The binder covers a stretch of beta sheet and its bordering loops on a glyoxalase-like domain-containing protein from Gammaproteobacteria, a surface that mixes aromatic, aliphatic and acidic side chains. Every structure and outcome here is computed, and none rests on a binding measurement.

Target sequence: MERFPDIEIYLAVADVDAITQWLRQALDDNTLTLNRAGKGIWRGRTTDAERSIGIMLVERAADGYASLWFDCDATPWLRDADCARDAARELGCEARCSLGGWQPGDDPDRFWQVTPDGRESTIEWPDSGR

Starting nanobody: QVQLQESGGGLVAAGGSLRLSCAASGNVRHLKNFGWYRQAPGKERELVASIIYDVIINYADSVKGRFTISRDNAKNTVYLAMASLKPEDTAVYYCAAQKFGRFRGIPLSAGFYQYWGQGTQVTVSS

Here is the predicted structure of the unmutated complex.
């Protein structure tokens, strides 16, 4: 039941406006913005000084999937999969995440997949040269 | 599937400069984070510098202001420019990389990098 030190998920679609609206609700911060910090890179931070959460969105991080990263353990999600479930439901797109973090010896190609309709499974997502 | 190869090490006098390169080959499109680590004889491997998505850069306090990490995505190469070198910088320097889906909040920890180079020796004489 341990809380992860940060949260990272992958999204099949990088709709920055939709993601921003979802995060305003999910993080209880109606002033939250994501600002361009580079080509296809967006950054934001919640405004509550007591619960400051840094956010980074990379639009095309892997095989056309965007990555969304929260830099701390102050999010409402205990683990990546909790965030992936919320994102898939609220954004209507497939989400993926690691199975429970990374340690030496873990299979780097196995991920958790959540579909928009709520189906969940382990998948193989290997390195691709495409 | 990813190979990292360091170069640019060597012998240099105190106060001198070196530029290390780390060339990544194989399936490199999804490499997200890079780090430079060093290991002096009898010591644990320690972080020198890291770069995440070309946006977040960290340095060990002992090298701040003297070392600069940079990344050339077109060449899949990471550099460490080292200036004002001191004898205590003598070590084997290792390049490390991490790809998507494995990042866990502690980019300074060596245990979170999946790929490592063979290392290049830097020796700083007094």
């Amino acid at each position: 039941m341990e809380r992860f030190p940060d949260i990272e998920i992958y999204l099949a679609v990088a709709d920055v406006d939709a993601i921003t609206q979802w995060l305003r609700q999910a993080l209880d911060d109606n002033t939250l913005t994501l600002n361009r910090a580079g080509k296809g890179i967006w950054r934001g931070r919640t405004t509550d000084a007591e619960r400051s959460i840094g956010i980074m969105l990379v639009e095309r991080a892997a095989d056309g999937y965007a990555s969304l990263w929260f830099d701390c353990d102050a999010t409402p999600w205990l683990r990546d999969a909790d965030c992936a479930r919320d994102a898939a439901r609220e954004l209507g797109c497939e989400a993926r995440c690691s199975l429970g973090g990374w340690q030496p010896g873990d299979d780097p190609d196995r991920f958790w997949q959540v579909t928009p309709d709520g189906r969940e499974s382990t998948i193989e997502w290997p390195d691709s040269g495409r | 599937q990813v190979q990292l190869q360091e170069s640019g090490g060597g012998l240099v006098a105190a106060g001198g400069s070196l530029r290390l390169s780390c060339a990544a080959s194989g399936n490199v499109r999804h490499l997200k984070n890079f780090g430079w680590y060093r290991q002096a004889p009898g010591k644990e491997r320690e972080l020198v510098a890291s770069i995440i998505y070309d946006v977040i850069i960290n340095y060990a306090d002992s090298v701040k202001g003297r070392f600069t990490i940079s990344r050339d995505n077109a060449k899949n190469t990471v550099y460490l420019a080292m200036a004002s070198l001191k004898p205590e910088d003598t070590a084997v320097y290792y390049c490390a990389a991490q790809k998507f889906g494995r990042f866990r909040g502690i980019p300074l920890s060596a245990g979170f990098y999946q790929y490592w180079g063979q290392g290049t020796q830097v020796t700083v004489s007094s």

Residues are numbered sequentially along each chain, without an antibody numbering scheme. CDR1, CDR2 and CDR3 are the nanobody's variable loops.

## Trial 1: V55F, G111W

V55F in CDR2 and G111W in CDR3 are together predicted to diminish binding. Beforehand, binder Val55 rests against target Ile41 and Arg43, while binder Gly111 grazes target Trp102. The variant cannot be placed reliably. One or both new rings may be too bulky, but their effects cannot be separated.

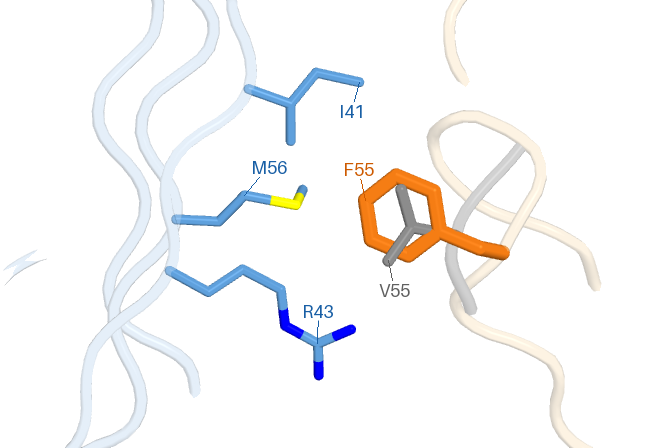
V55F near target Ile41, Arg43 and Met56, with the old side chain gray, the new one orange and target residues blue. Only one of the repeated predictions is pictured each time, with dashes for its possible hydrogen bonds; the discussion ignores those that don't recur across predictions.

## Trial 2: F100V

F100V in CDR3 leaves predicted binding about the same and is not kept. Binder Phe100 lies against target Tyr10, Ala62, Phe111 and Trp125, whereas the shorter valine reaches only Tyr10 and Ala62. Hydrogen bonds from elsewhere in the binder to target Ser67 and Asp6 also disappear. The contacts do not explain why these losses are tolerated.

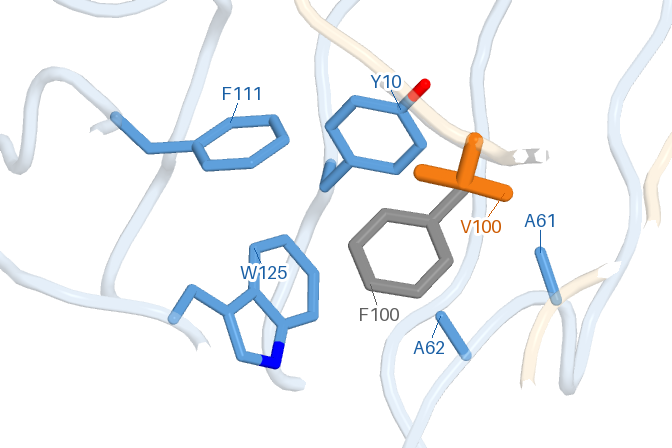
F100V among target Tyr10, Ala62, Phe111 and Trp125.

## Trial 3: K32D, G105Y

Pairing K32D in CDR1 with G105Y in CDR3 is predicted to diminish binding. In the starting design, binder Lys32 forms a salt bridge with target Glu8, and the backbone of binder Gly105 hydrogen bonds to target Asp6. No dependable pose emerges for the variant. Aspartate could repel Glu8, and tyrosine could disfavor a loop shape that glycine allows.

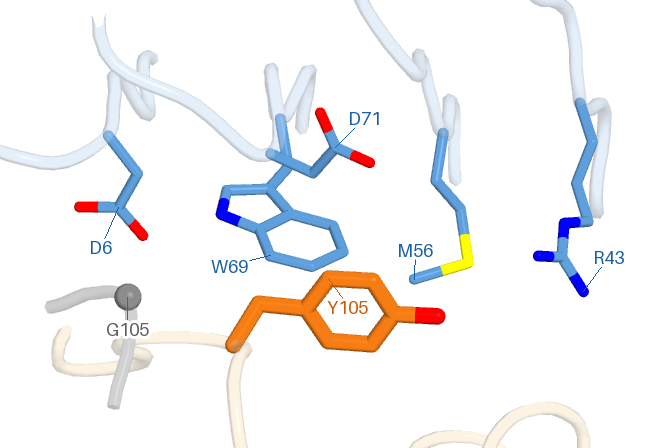
G105Y laid onto the earlier pose, near target Asp6, Arg43 and Trp69.

## Trial 4: Y53E, F103N

Predicted binding diminishes with Y53E in CDR2 and F103N in CDR3. Binder Tyr53 originally covers target Met56 and Val58 and hydrogen bonds to Ser67, while binder Phe103 only brushes target Glu8. The variant's placement is uncertain. Putting a charge over a nonpolar patch is a plausible cost, although F103N may contribute.

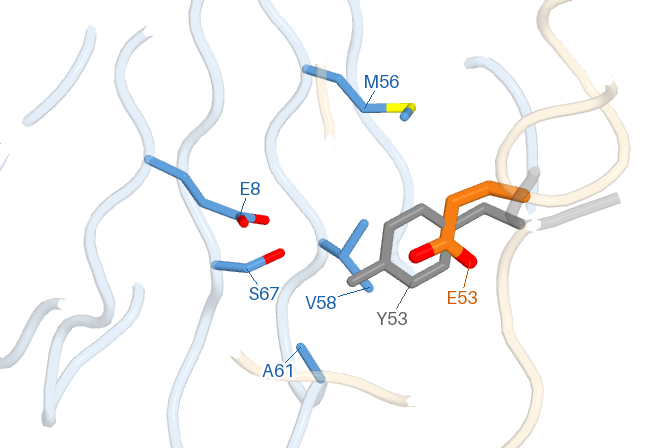
Y53E beside target Glu8, Met56, Val58 and Ser67.

## Trial 5: R29P, Y53A

R29P in CDR1, combined with Y53A, is predicted to diminish binding. Binder Arg29 starts against target Gly129 and Arg130, hydrogen bonding to the latter's backbone. With no trustworthy pose for the variant, the cause can only be inferred: proline may constrain CDR1, and alanine lacks the ring and hydroxyl with which binder Tyr53 meets the sheet.

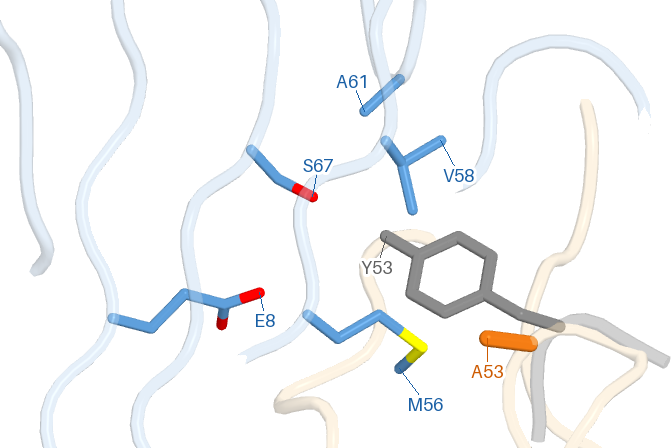
Y53A laid onto the earlier pose, near target Met56, Val58 and Ser67.

## Trial 6: F100M, Q114S

The CDR3 mutations F100M and Q114S are predicted to boost binding greatly, giving a new best design so far. Binder Met100 keeps the phenylalanine's partners, target Tyr10, Ala62, Phe111 and Trp125. Binder position 114 makes no lasting contact before or after.

The pose shifts, and target Asp109 gains a salt bridge from binder Arg29 and a hydrogen bond from binder His30. His30 leaves target Ala62 and Asp63, and binder Tyr53 leaves target Met56. Flexible methionine may let the nanobody settle differently, but neither mutation can be credited alone.

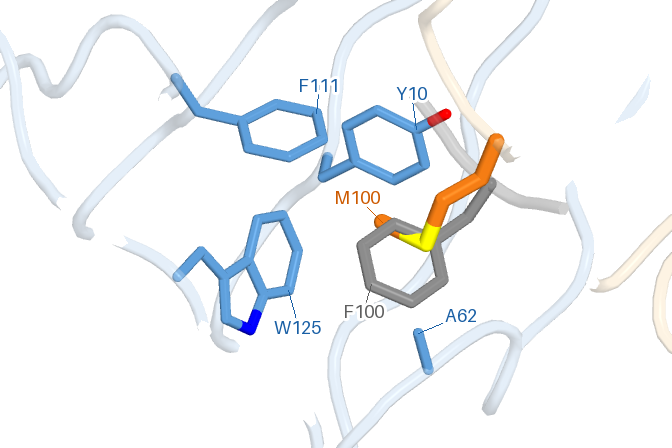
F100M among target Tyr10, Ala62, Phe111 and Trp125.

## Trial 7: R29M, R104F

R29M with R104F in CDR3 is predicted to diminish binding sharply. Binder Arg29 pairs with target Asp109, and binder Arg104 with target Asp6 and Asp80. Neither nonpolar replacement can make a salt bridge, and the variant finds no convincing pose. Losing polar partners for these acids is a likely cost.

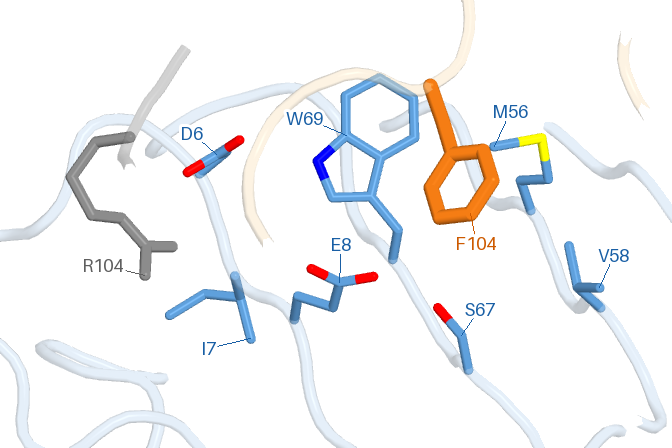
R104F laid onto the earlier pose, near target Asp6, Ile7, Glu8 and Trp69.

## Trial 8: K99N

K99N in CDR3 is predicted to boost binding and is carried forward. Binder Lys99 leans on target Pro108, which asparagine hardly reaches. The contacts do not explain the gain, though a neutral side chain might be easier to shield from water at the interface than a charged one.

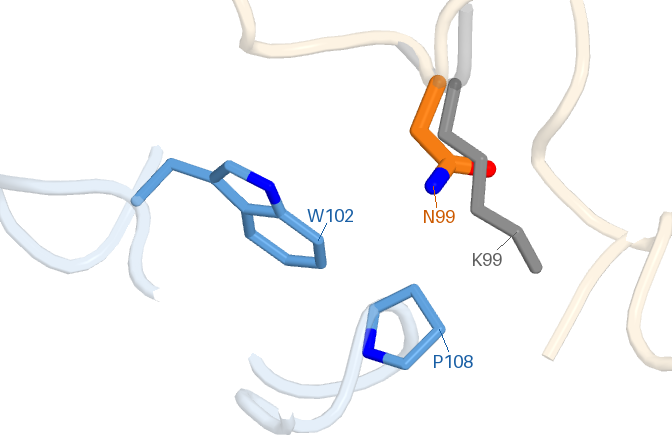
K99N beside target Trp102 and Pro108.

## Trial 9: H30N, G101R

H30N in CDR1 and G101R in CDR3 greatly diminish predicted binding. Binder His30 sits against target Asp109, Phe111 and Trp125, hydrogen bonding to Asp109 and the Trp125 backbone. Binder Gly101 hydrogen bonds through its backbone to target Tyr10. The variant has no reliable pose. Arginine may not fit where the backbone comes so close, and losing the histidine ring could also matter.

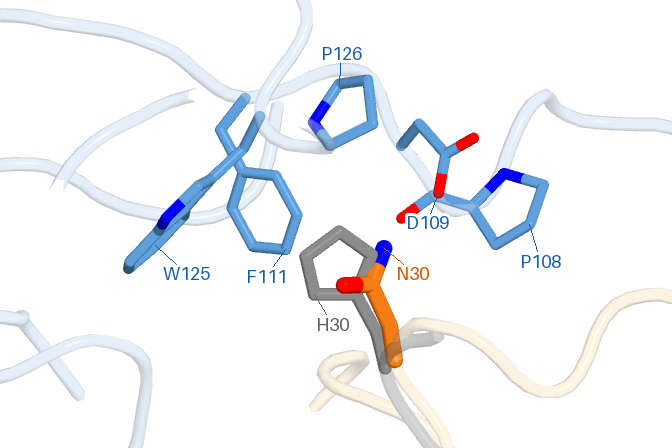
H30N laid onto the earlier pose, near target Asp109, Phe111 and Trp125.

## Trial 10: R29W, R104H

Together, R29W and R104H are predicted to diminish binding severely. Binder position 29 trades its salt bridge with target Asp109 for contact with target Arg60. Binder His104 stays against target Phe4 and Pro5, but meets Asp6 and Asp80 with hydrogen bonds in place of salt bridges. The pose moves and other CDR1 contacts with target Asp109 are lost, which new contacts with target Glu8, Met56 and Trp69 apparently cannot offset.

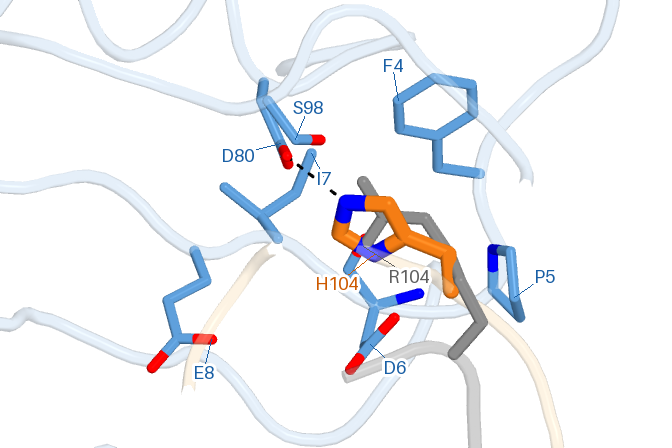
R104H near target Phe4, Pro5, Asp6 and Asp80.

## Trial 11: H30N, N99Y

H30N paired with N99Y is predicted to boost binding, and both are kept. Binder Asn30 gives up the histidine's packing but retains hydrogen bonds to target Asp109 and the Trp125 backbone, and adds one to the Pro108 backbone. Binder Tyr99 rests on target Pro108, which Asn99 only skims. Aromatic rings often pair well with proline, but either mutation could supply the gain. Since H30N is tolerated here, G101R becomes the likelier cause of the loss in trial 9.

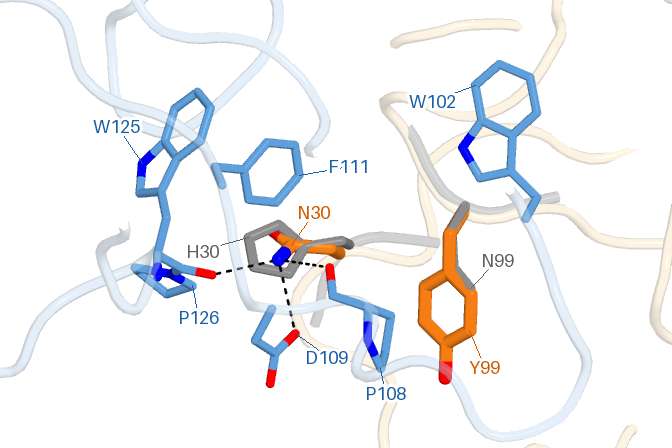
H30N and N99Y beside target Pro108, Asp109, Phe111 and Trp125.

## Trial 12: K32N, F112A

K32N in CDR1 with F112A in CDR3 is predicted to diminish binding greatly. Binder Lys32 lightly touches target Ala61 and Ala62, whereas asparagine holds no persistent contact. Binder position 112 has none in either form. The pose shifts, but these small local changes do not explain so large a loss.

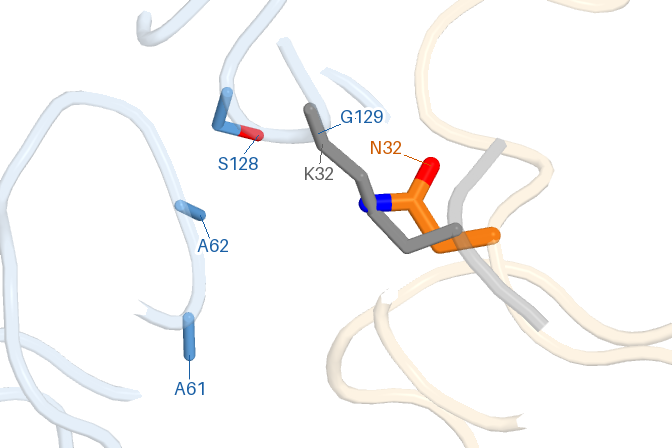
K32N near target Ala61, Ala62, Ser128 and Gly129.

## Trial 13: K32N, F103I

Predicted binding diminishes steeply with K32N and F103I. Binder Asn32 just reaches target Ala61, and binder position 103 moves from grazing target Asp6 to lying against Trp69. The shifted pose adds CDR2 contacts with the sheet but breaks CDR1 contacts with target Pro108, Asp109 and Pro126. The extra packing seems a poor exchange for that hold on the loops.

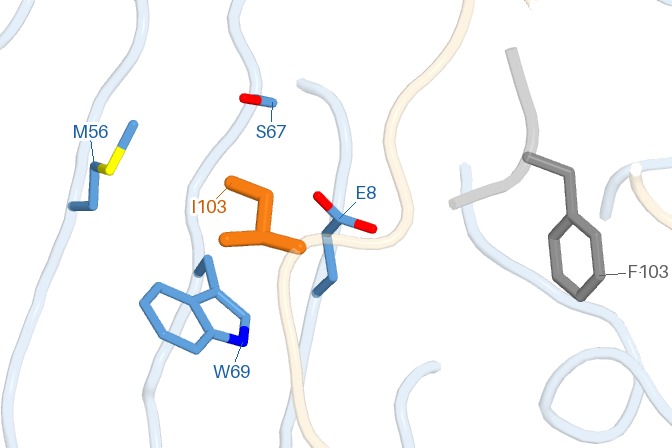
F103I with the old binder laid onto the new pose, near target Glu8, Met56, Ser67 and Trp69.

## Trial 14: S109G

S109G in CDR3 leaves predicted binding essentially unchanged and is not adopted. Neither serine nor glycine engages the target consistently, which fits a neutral result. Binder Arg104 gains a hydrogen bond to target Ser98 without evident benefit.

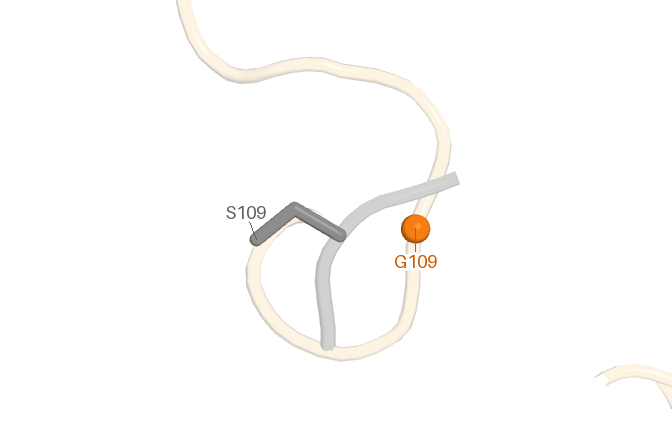
S109G, with no target residue close enough to draw.

## Trial 15: F112A

F112A alone is predicted to leave binding much as it is, so the best design so far stands. Neither side chain has a steady target partner. Binder Arg102 gains backbone partners in target Pro108 and Arg110, while binder Asn30 loses its hydrogen bond to Pro108. The neutral result points toward K32N as the problem in trial 12.

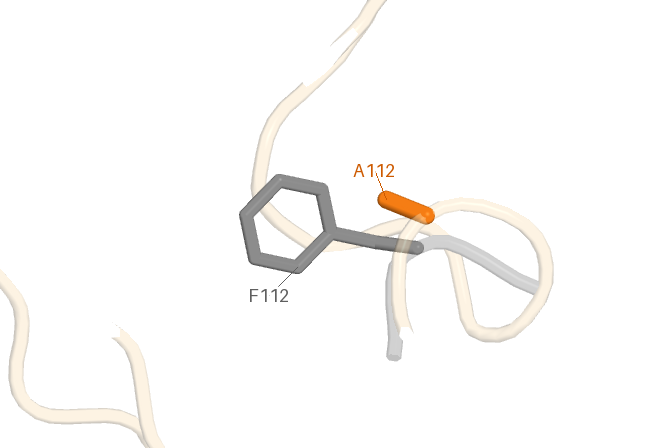
F112A, with no target residue near enough to show.

## Trial 16: K32N

By itself, K32N is predicted to diminish binding greatly. Although binder Lys32 only brushes target Ala61 and Ala62, the variant cannot be positioned with confidence. This mutation could therefore account for the losses in trials 12 and 13. Direct contacts do not explain it; one possibility is that lysine attracts the acidic target over a longer range.

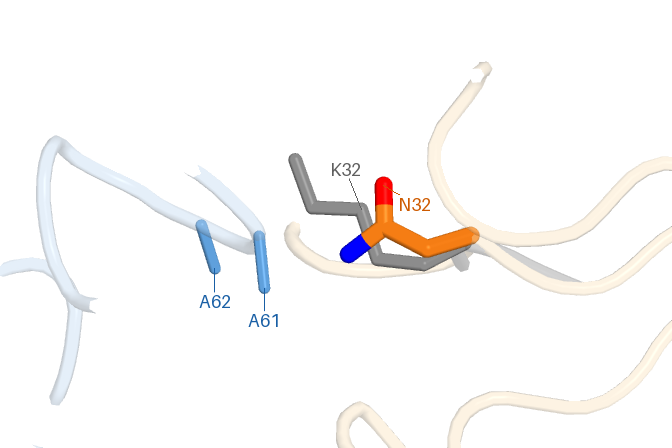
K32N laid onto the earlier pose, beside target Ala61 and Ala62.

## Trial 17: M100W

M100W is predicted to diminish binding sharply. Binder Met100 nestles among target Tyr10, Ala62, Phe111 and Trp125. Tryptophan instead lies on target Met56 and Trp69 and hydrogen bonds to Glu8 and Ser67, in a shifted pose that loses CDR1 contacts with target Pro108, Asp109 and Pro126. Since valine, phenylalanine and methionine all occupy the original site, tryptophan is probably too large for it.

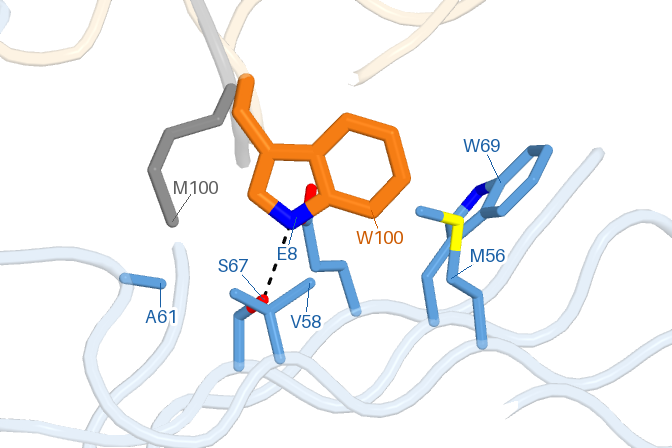
M100W with the old binder laid onto the new pose, near target Glu8, Met56, Ser67 and Trp69.

## The resulting design

The best design overall comes from trial 11. It carries H30N, K99Y (by way of asparagine), F100M and Q114S, and is predicted to bind far better than the starting nanobody, with a confidently modelled interface.

Final sequence: QVQLQESGGGLVAAGGSLRLSCAASGNVRNLKNFGWYRQAPGKERELVASIIYDVIINYADSVKGRFTISRDNAKNTVYLAMASLKPEDTAVYYCAAQYMGRFRGIPLSAGFYSYWGQGTQVTVSS

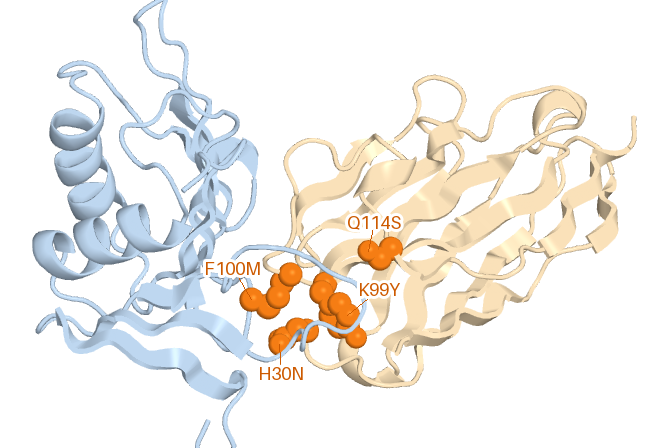
The final complex, with the target pale blue, the binder pale orange and side chains that differ from the start as orange spheres.

## What this target wants

The predictions favor a nonpolar side chain of moderate size, such as methionine, at binder position 100, among target Tyr10, Ala62, Phe111 and Trp125. Beside it, binder Gly101 offers its backbone to target Tyr10, binder Tyr99 covers target Pro108, and binder Arg102 lies on target Trp102.

In CDR1 they favor polar and positive side chains. Binder Asn27 and Asn30 hydrogen bond to target Asp109, and binder Arg29 forms salt bridges with target Asp109 and Glu124. Binder Lys32 is worth keeping despite its sparse contacts. In CDR2, Tyr53 lies on the sheet and hydrogen bonds to target Glu8 and Tyr10, while the aliphatic binder residues Val55 and Ile56 cover the patch around target Ile41.

The predictions most clearly disfavor tryptophan at binder position 100 and asparagine at 32. Evidence from paired mutations also cautions against replacing binder Tyr53, enlarging Val55 or Gly101, or removing Arg29 and Arg104 together, although Arg104 is not among the final model's main contacts.